User: A tryptophan in a loop, beside a helical face, marks this site on a PAS domain-containing protein from Denitrobaculum tricleocarpae.

The target: MSDSASWDLADQIAKENFSQLNQLHIDNGVSPPKVVWQPRGRDLQHEQLQFLLAYWKNLSDGDGRVAADEIDPLNMWPALGFVILVDVVEGGEDFRVRVYGSAIAQSVDVDVTGKLISETPWQGVVMDFFYAVYRAVLIRPEPLYTEHEPPADVGVKLWHRLMLPLGGADGKICRVLVGNVPGEWRKPVKDGED

The starting nanobody: QVQLVESGGGSVQAGGSLRLSCAASGSLSDLGILGWFRQAPGKEREGVAALFNSGGPTYYADSVKGRFTVSLDNAKNTVYLQMNSLKPEDTALYYCAAQLPRGRRSGSGGNWDYWGQGTQVTVSA

How do they meet?

Model: That tryptophan, target W77, lies against binder F37 and A50. CDR1 and CDR2 cover target F51, A54 and Y55, while CDR3 arginines pair with target E70. Numbering is sequential along each chain. All structures, and all verdicts on binding, are computed rather than measured.

User: Binder P57 in CDR2 grazes target Q50, and W112 in CDR3 rests against target N75. What is the expected outcome of P57N with W112Y?

Model: Probably diminished binding. The mutant has no reliable pose, and neither substitution can be blamed individually.

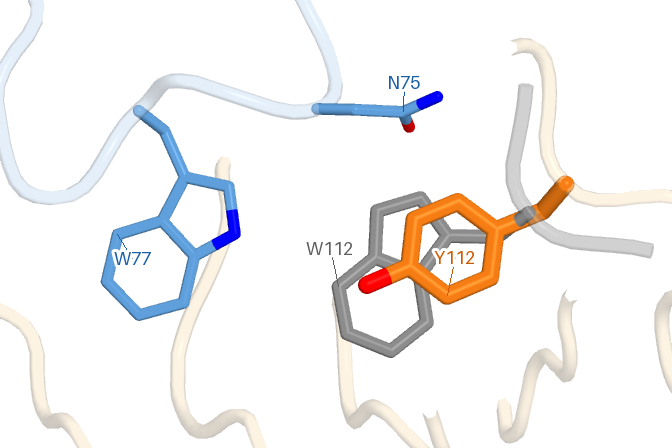
W112Y near target N75 and W77, with the old side chain gray, the new one orange and target residues blue. Dashes in these pictures mark polar contacts in a single prediction; the description keeps to bonds found in a majority of the models.

User: Is the effect of W112Y alone, replacing that ring against target N75, positive, negative or null?

Model: Strongly positive, by prediction, and this becomes the baseline. Y112 makes no lasting contact and binder G110 loses its hydrogen bond to N75, but framework F37 and W115 now reach target L74. The smaller ring may let them settle closer. This also casts suspicion on P57N in the previous pair.

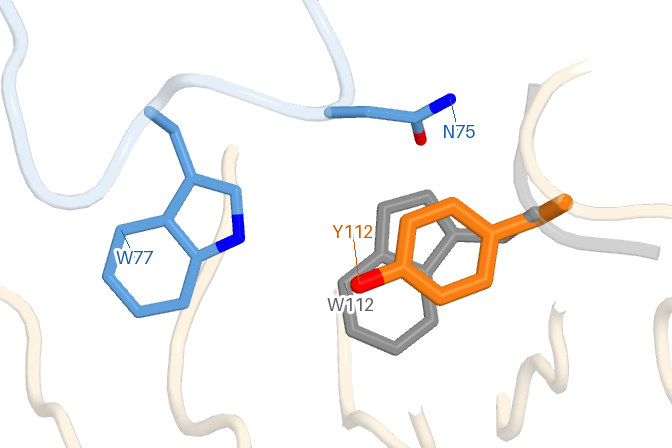
W112Y beside target N75 and W77.

User: Y112 has no steady partner. Does Y112F outperform the baseline?

Model: No, it is predicted to underperform. F112 leans on target N75. Without the hydroxyl, the ring may sit less comfortably at this polar spot.

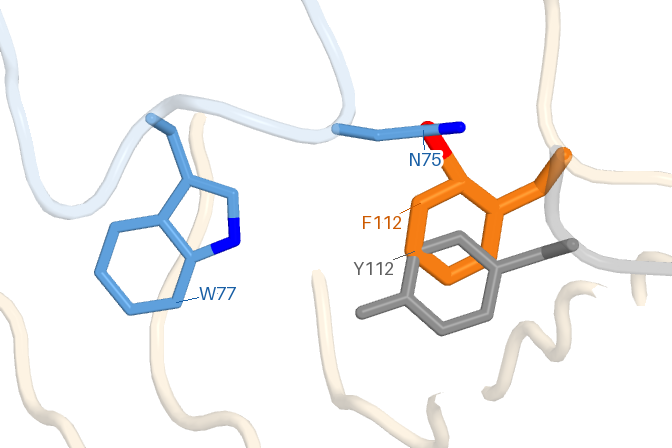
Y112F beside target N75 and W77.

User: In CDR3, R102 makes a backbone hydrogen bond with target N58, lies along L59, S60 and D61, and forms a salt bridge with E70. Any benefit from R102K?

Model: None; it is a predicted liability. Lysine keeps the other contacts but loses E70. Arginine's longer reach and broad charged tip probably matter.

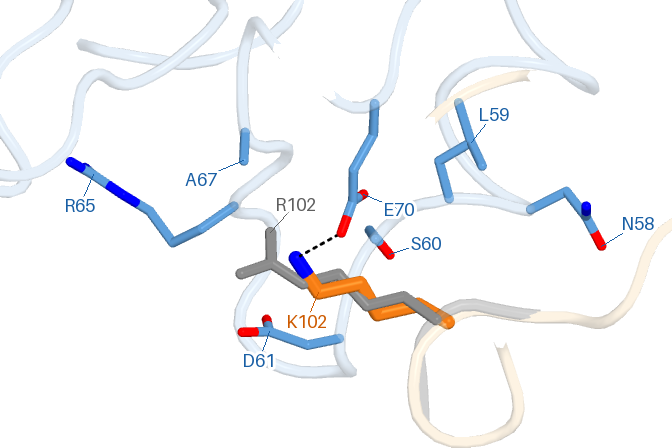
R102K among target N58, L59, S60, D61 and E70.

User: G32 in CDR1 brushes target N58, while G110 in CDR3 has no steady contact. Is G32R with G110F an improvement?

Model: No, a large predicted regression, with no trustworthy pose. Either glycine might provide needed room or flexibility, but the pair cannot tell us which.

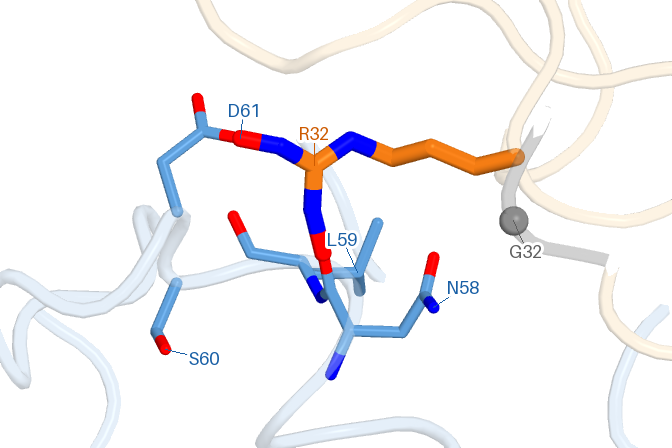
G32R near target N58, L59, S60 and D61.

User: In CDR2, F52 covers target F51, A54 and Y55, and G55 has no regular partner. What is expected of F52P with G55D?

Model: Probably improved binding, and both enter the baseline. P52 keeps F51 and A54 but gives up Y55, binder D55 makes no steady contact, and binder Q99 gains a backbone hydrogen bond to target N58. Compact proline may fit the helix better, though the credit belongs to the pair.

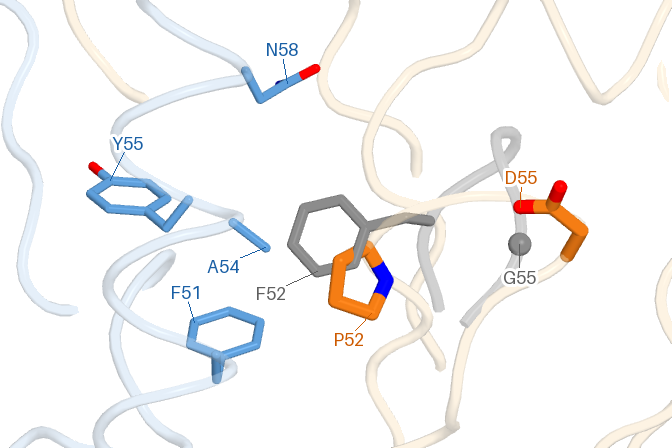
F52P and G55D near target F51, A54, Y55 and N58.

User: G109 in CDR3 stays clear of the target. Which way does G109D move affinity?

Model: The predicted effect is null. Aspartate also stays clear, which probably explains the tolerance. The baseline keeps glycine.

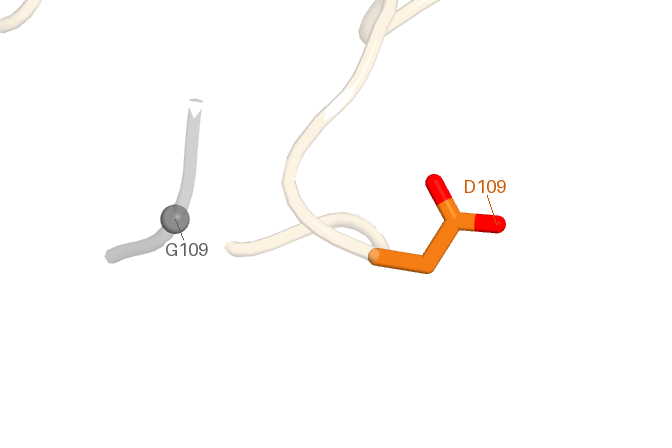
G109D, with the old binder overlaid on the new pose and no target residue close enough to draw.

User: N111 in CDR3 also lacks a steady contact. Does N111R beat the baseline?

Model: No, predicted performance is on par, so N111 stays. Arginine skims target D72 and L74. Elsewhere, binder R102 gains a salt bridge with target D69 but loses its hold on N58 and L59, and other hydrogen bonds shift. Gains and losses may cancel.

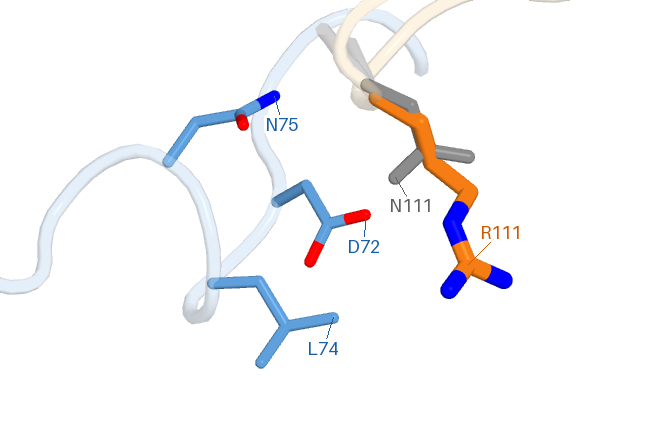
N111R near target D72, L74 and N75.

User: P52 sits against target F51 and A54, and G109 touches nothing consistently. Any benefit from P52F with G109P?

Model: None; the pair is a severe predicted liability. F52 regains target Y55 and P109 finds no partner, while the bonds from binder Q99 to target N58 and binder R102 to target E70 disappear. Bulk at 52 or a stiffened CDR3 could be responsible.

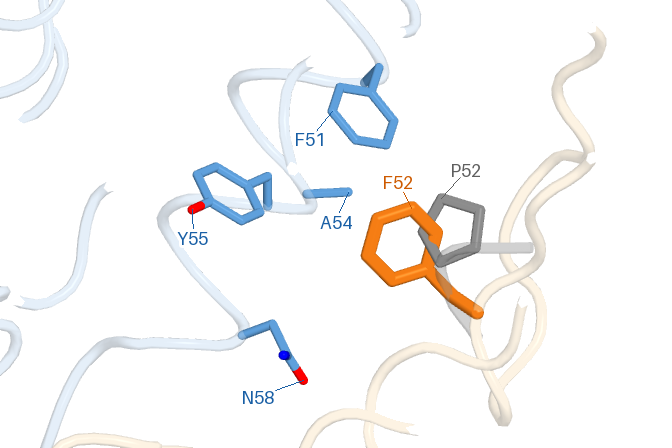
P52F facing target F51, A54, Y55 and N58.

User: Y112 still has no steady contact. Is Y112W an improvement on this baseline?

Model: No, a large predicted regression. Tryptophan only brushes target N75 and W77, and binder F37 and W115 both lose target L74. That mirrors the earlier swap and suggests that the bigger ring holds the framework away.

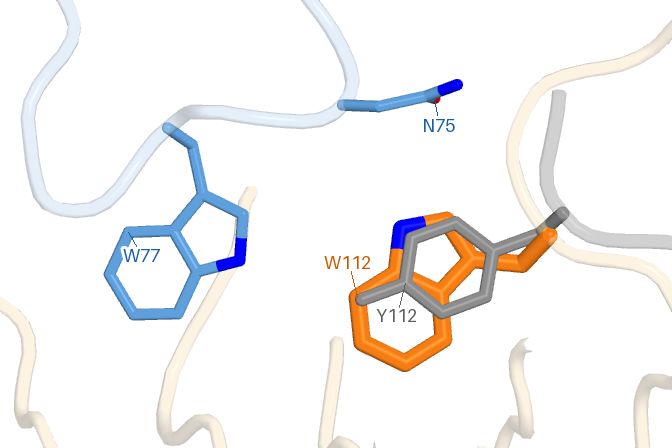
Y112W beside target N75 and W77.

User: In this baseline, P57 makes no lasting contact. What is the expected outcome of P57F?

Model: Probably improved binding, and it joins the baseline. F57 lightly touches target E47 and Q50. The ring may cover the edge of the site, although such faint contacts hardly explain the gain.

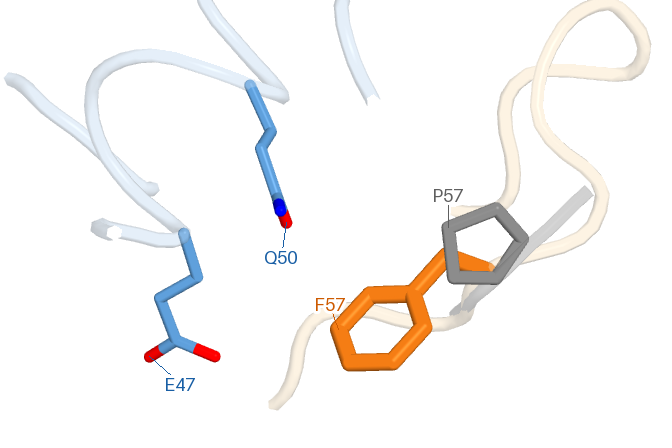
F57 replacing proline in P57F, near target E47 and Q50.

User: With F57 present, is N111R, at that otherwise uninvolved position, positive, negative or null?

Model: Negative, by prediction. R111 forms a salt bridge with target D72, and a few other contacts appear, but binder F37, A50 and Q99 lose target L74, F51 and N75, respectively. Reaching D72 may cost packing elsewhere; arginine brings no predicted gain in either background.

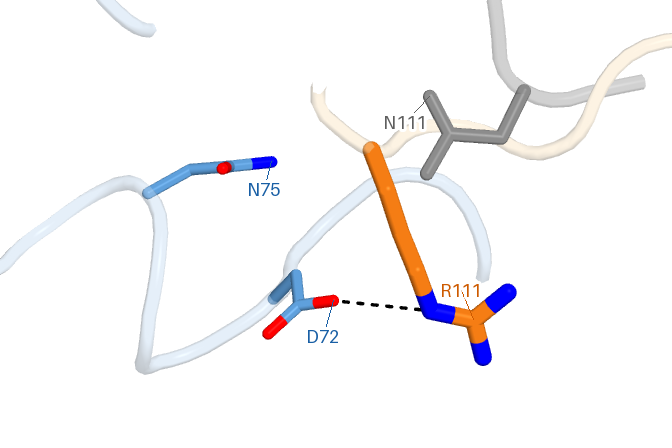
N111R near target D72 and N75, with the old binder overlaid on the new pose.

User: P101 in CDR3 grazes target N58. Does P101A outperform the baseline?

Model: No, it is expected to underperform. Alanine grazes N58 too, but binder A50, A61 and Q99 lose target F51, W77 and N75, while Y112 moves against N75. Proline probably helps by holding the loop's shape.

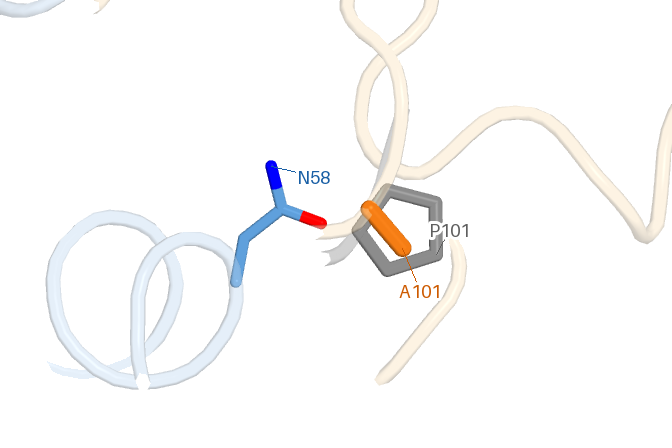
P101A beside target N58.

User: G103 in CDR3 has no steady partner. Any benefit from G103K?

Model: No predicted benefit or harm, so glycine stays. Lysine lies against target D61 without a salt bridge, and that exposed contact probably adds little.

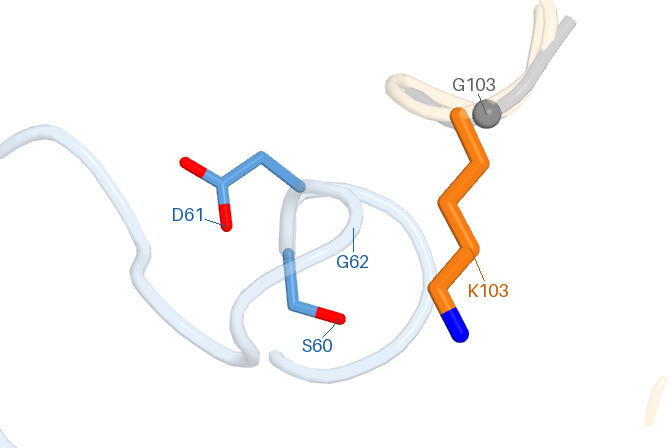
G103K near target S60, D61 and G62.

User: I33 in CDR1 contacts target Y55 and N58. Is I33L an improvement?

Model: No, a predicted regression. Leucine keeps Y55 but loses N58, and binder R102 lets go of target N58 and L59, despite new CDR2 contacts with target A54. Isoleucine's branching near the backbone may suit this spot and help position CDR3.

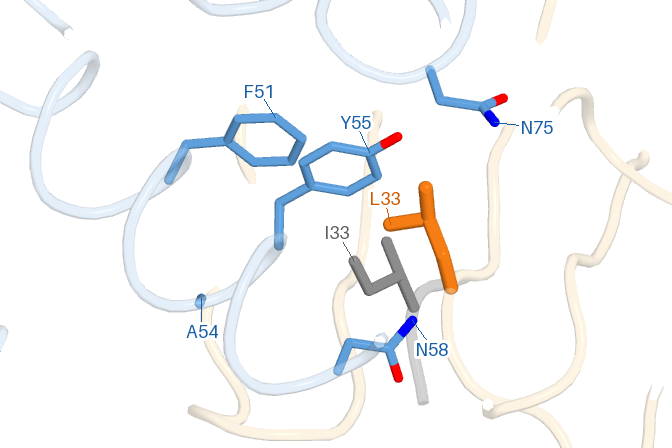
I33L near target F51, A54, Y55, N58 and N75.

User: What is expected of P52L, given proline's contacts with target F51 and A54?

Model: Probably much diminished binding. Leucine touches the same two residues, but binder A50, Y59 and A61 lose target F51, Q50 and W77. A larger, less rigid residue may unseat its neighbours, which would also fit the results with phenylalanine here.

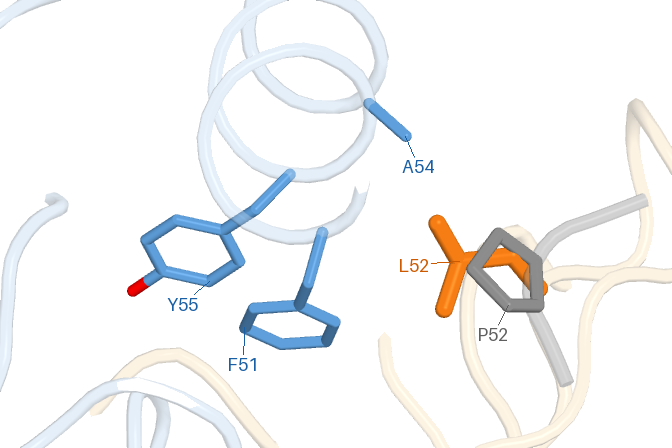
P52L facing target F51, A54 and Y55.

User: Which design comes out best overall?

Model: The one carrying F52P, G55D, P57F and W112Y. It is predicted to bind far better than the start, with a confidently modelled interface.

Its sequence: QVQLVESGGGSVQAGGSLRLSCAASGSLSDLGILGWFRQAPGKEREGVAALPNSDGFTYYADSVKGRFTVSLDNAKNTVYLQMNSLKPEDTALYYCAAQLPRGRRSGSGGNYDYWGQGTQVTVSA

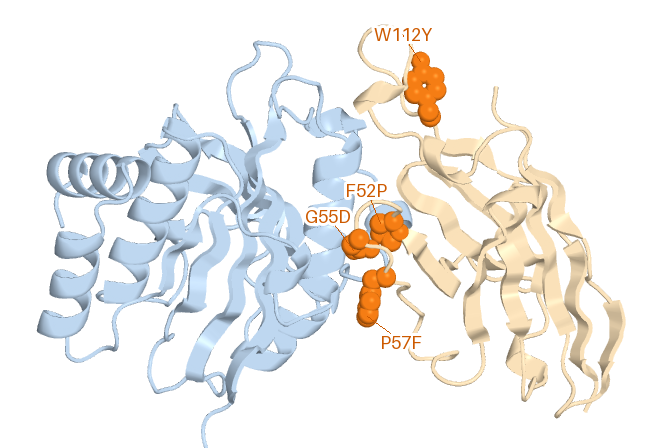
The final complex, with the target pale blue, the binder pale orange and side chains that differ from the start as orange spheres.

User: What does this target want from a binder?

Model: The predictions favor close hydrophobic packing flanked by charge pairs. Binder F37, A50, A61 and W115 cover target L74 and W77, while I33, P52 and Y59 follow the helix bearing target F51, A54 and Y55. Binder K65 pairs with target E47, and R102 and R105 with target E70.

Among the residues tried, the predictions prefer isoleucine at 33, compact proline at 52 (introduced with D55), phenylalanine at 57, proline at 101, arginine at 102 and tyrosine at 112. Lysine at 103 and aspartate at 109 are tolerated. They argue against tryptophan or phenylalanine at 112, leucine at 52, enlarging G32 and G110 together, and gaining a salt bridge from 111 at the expense of packing around target L74 and F51.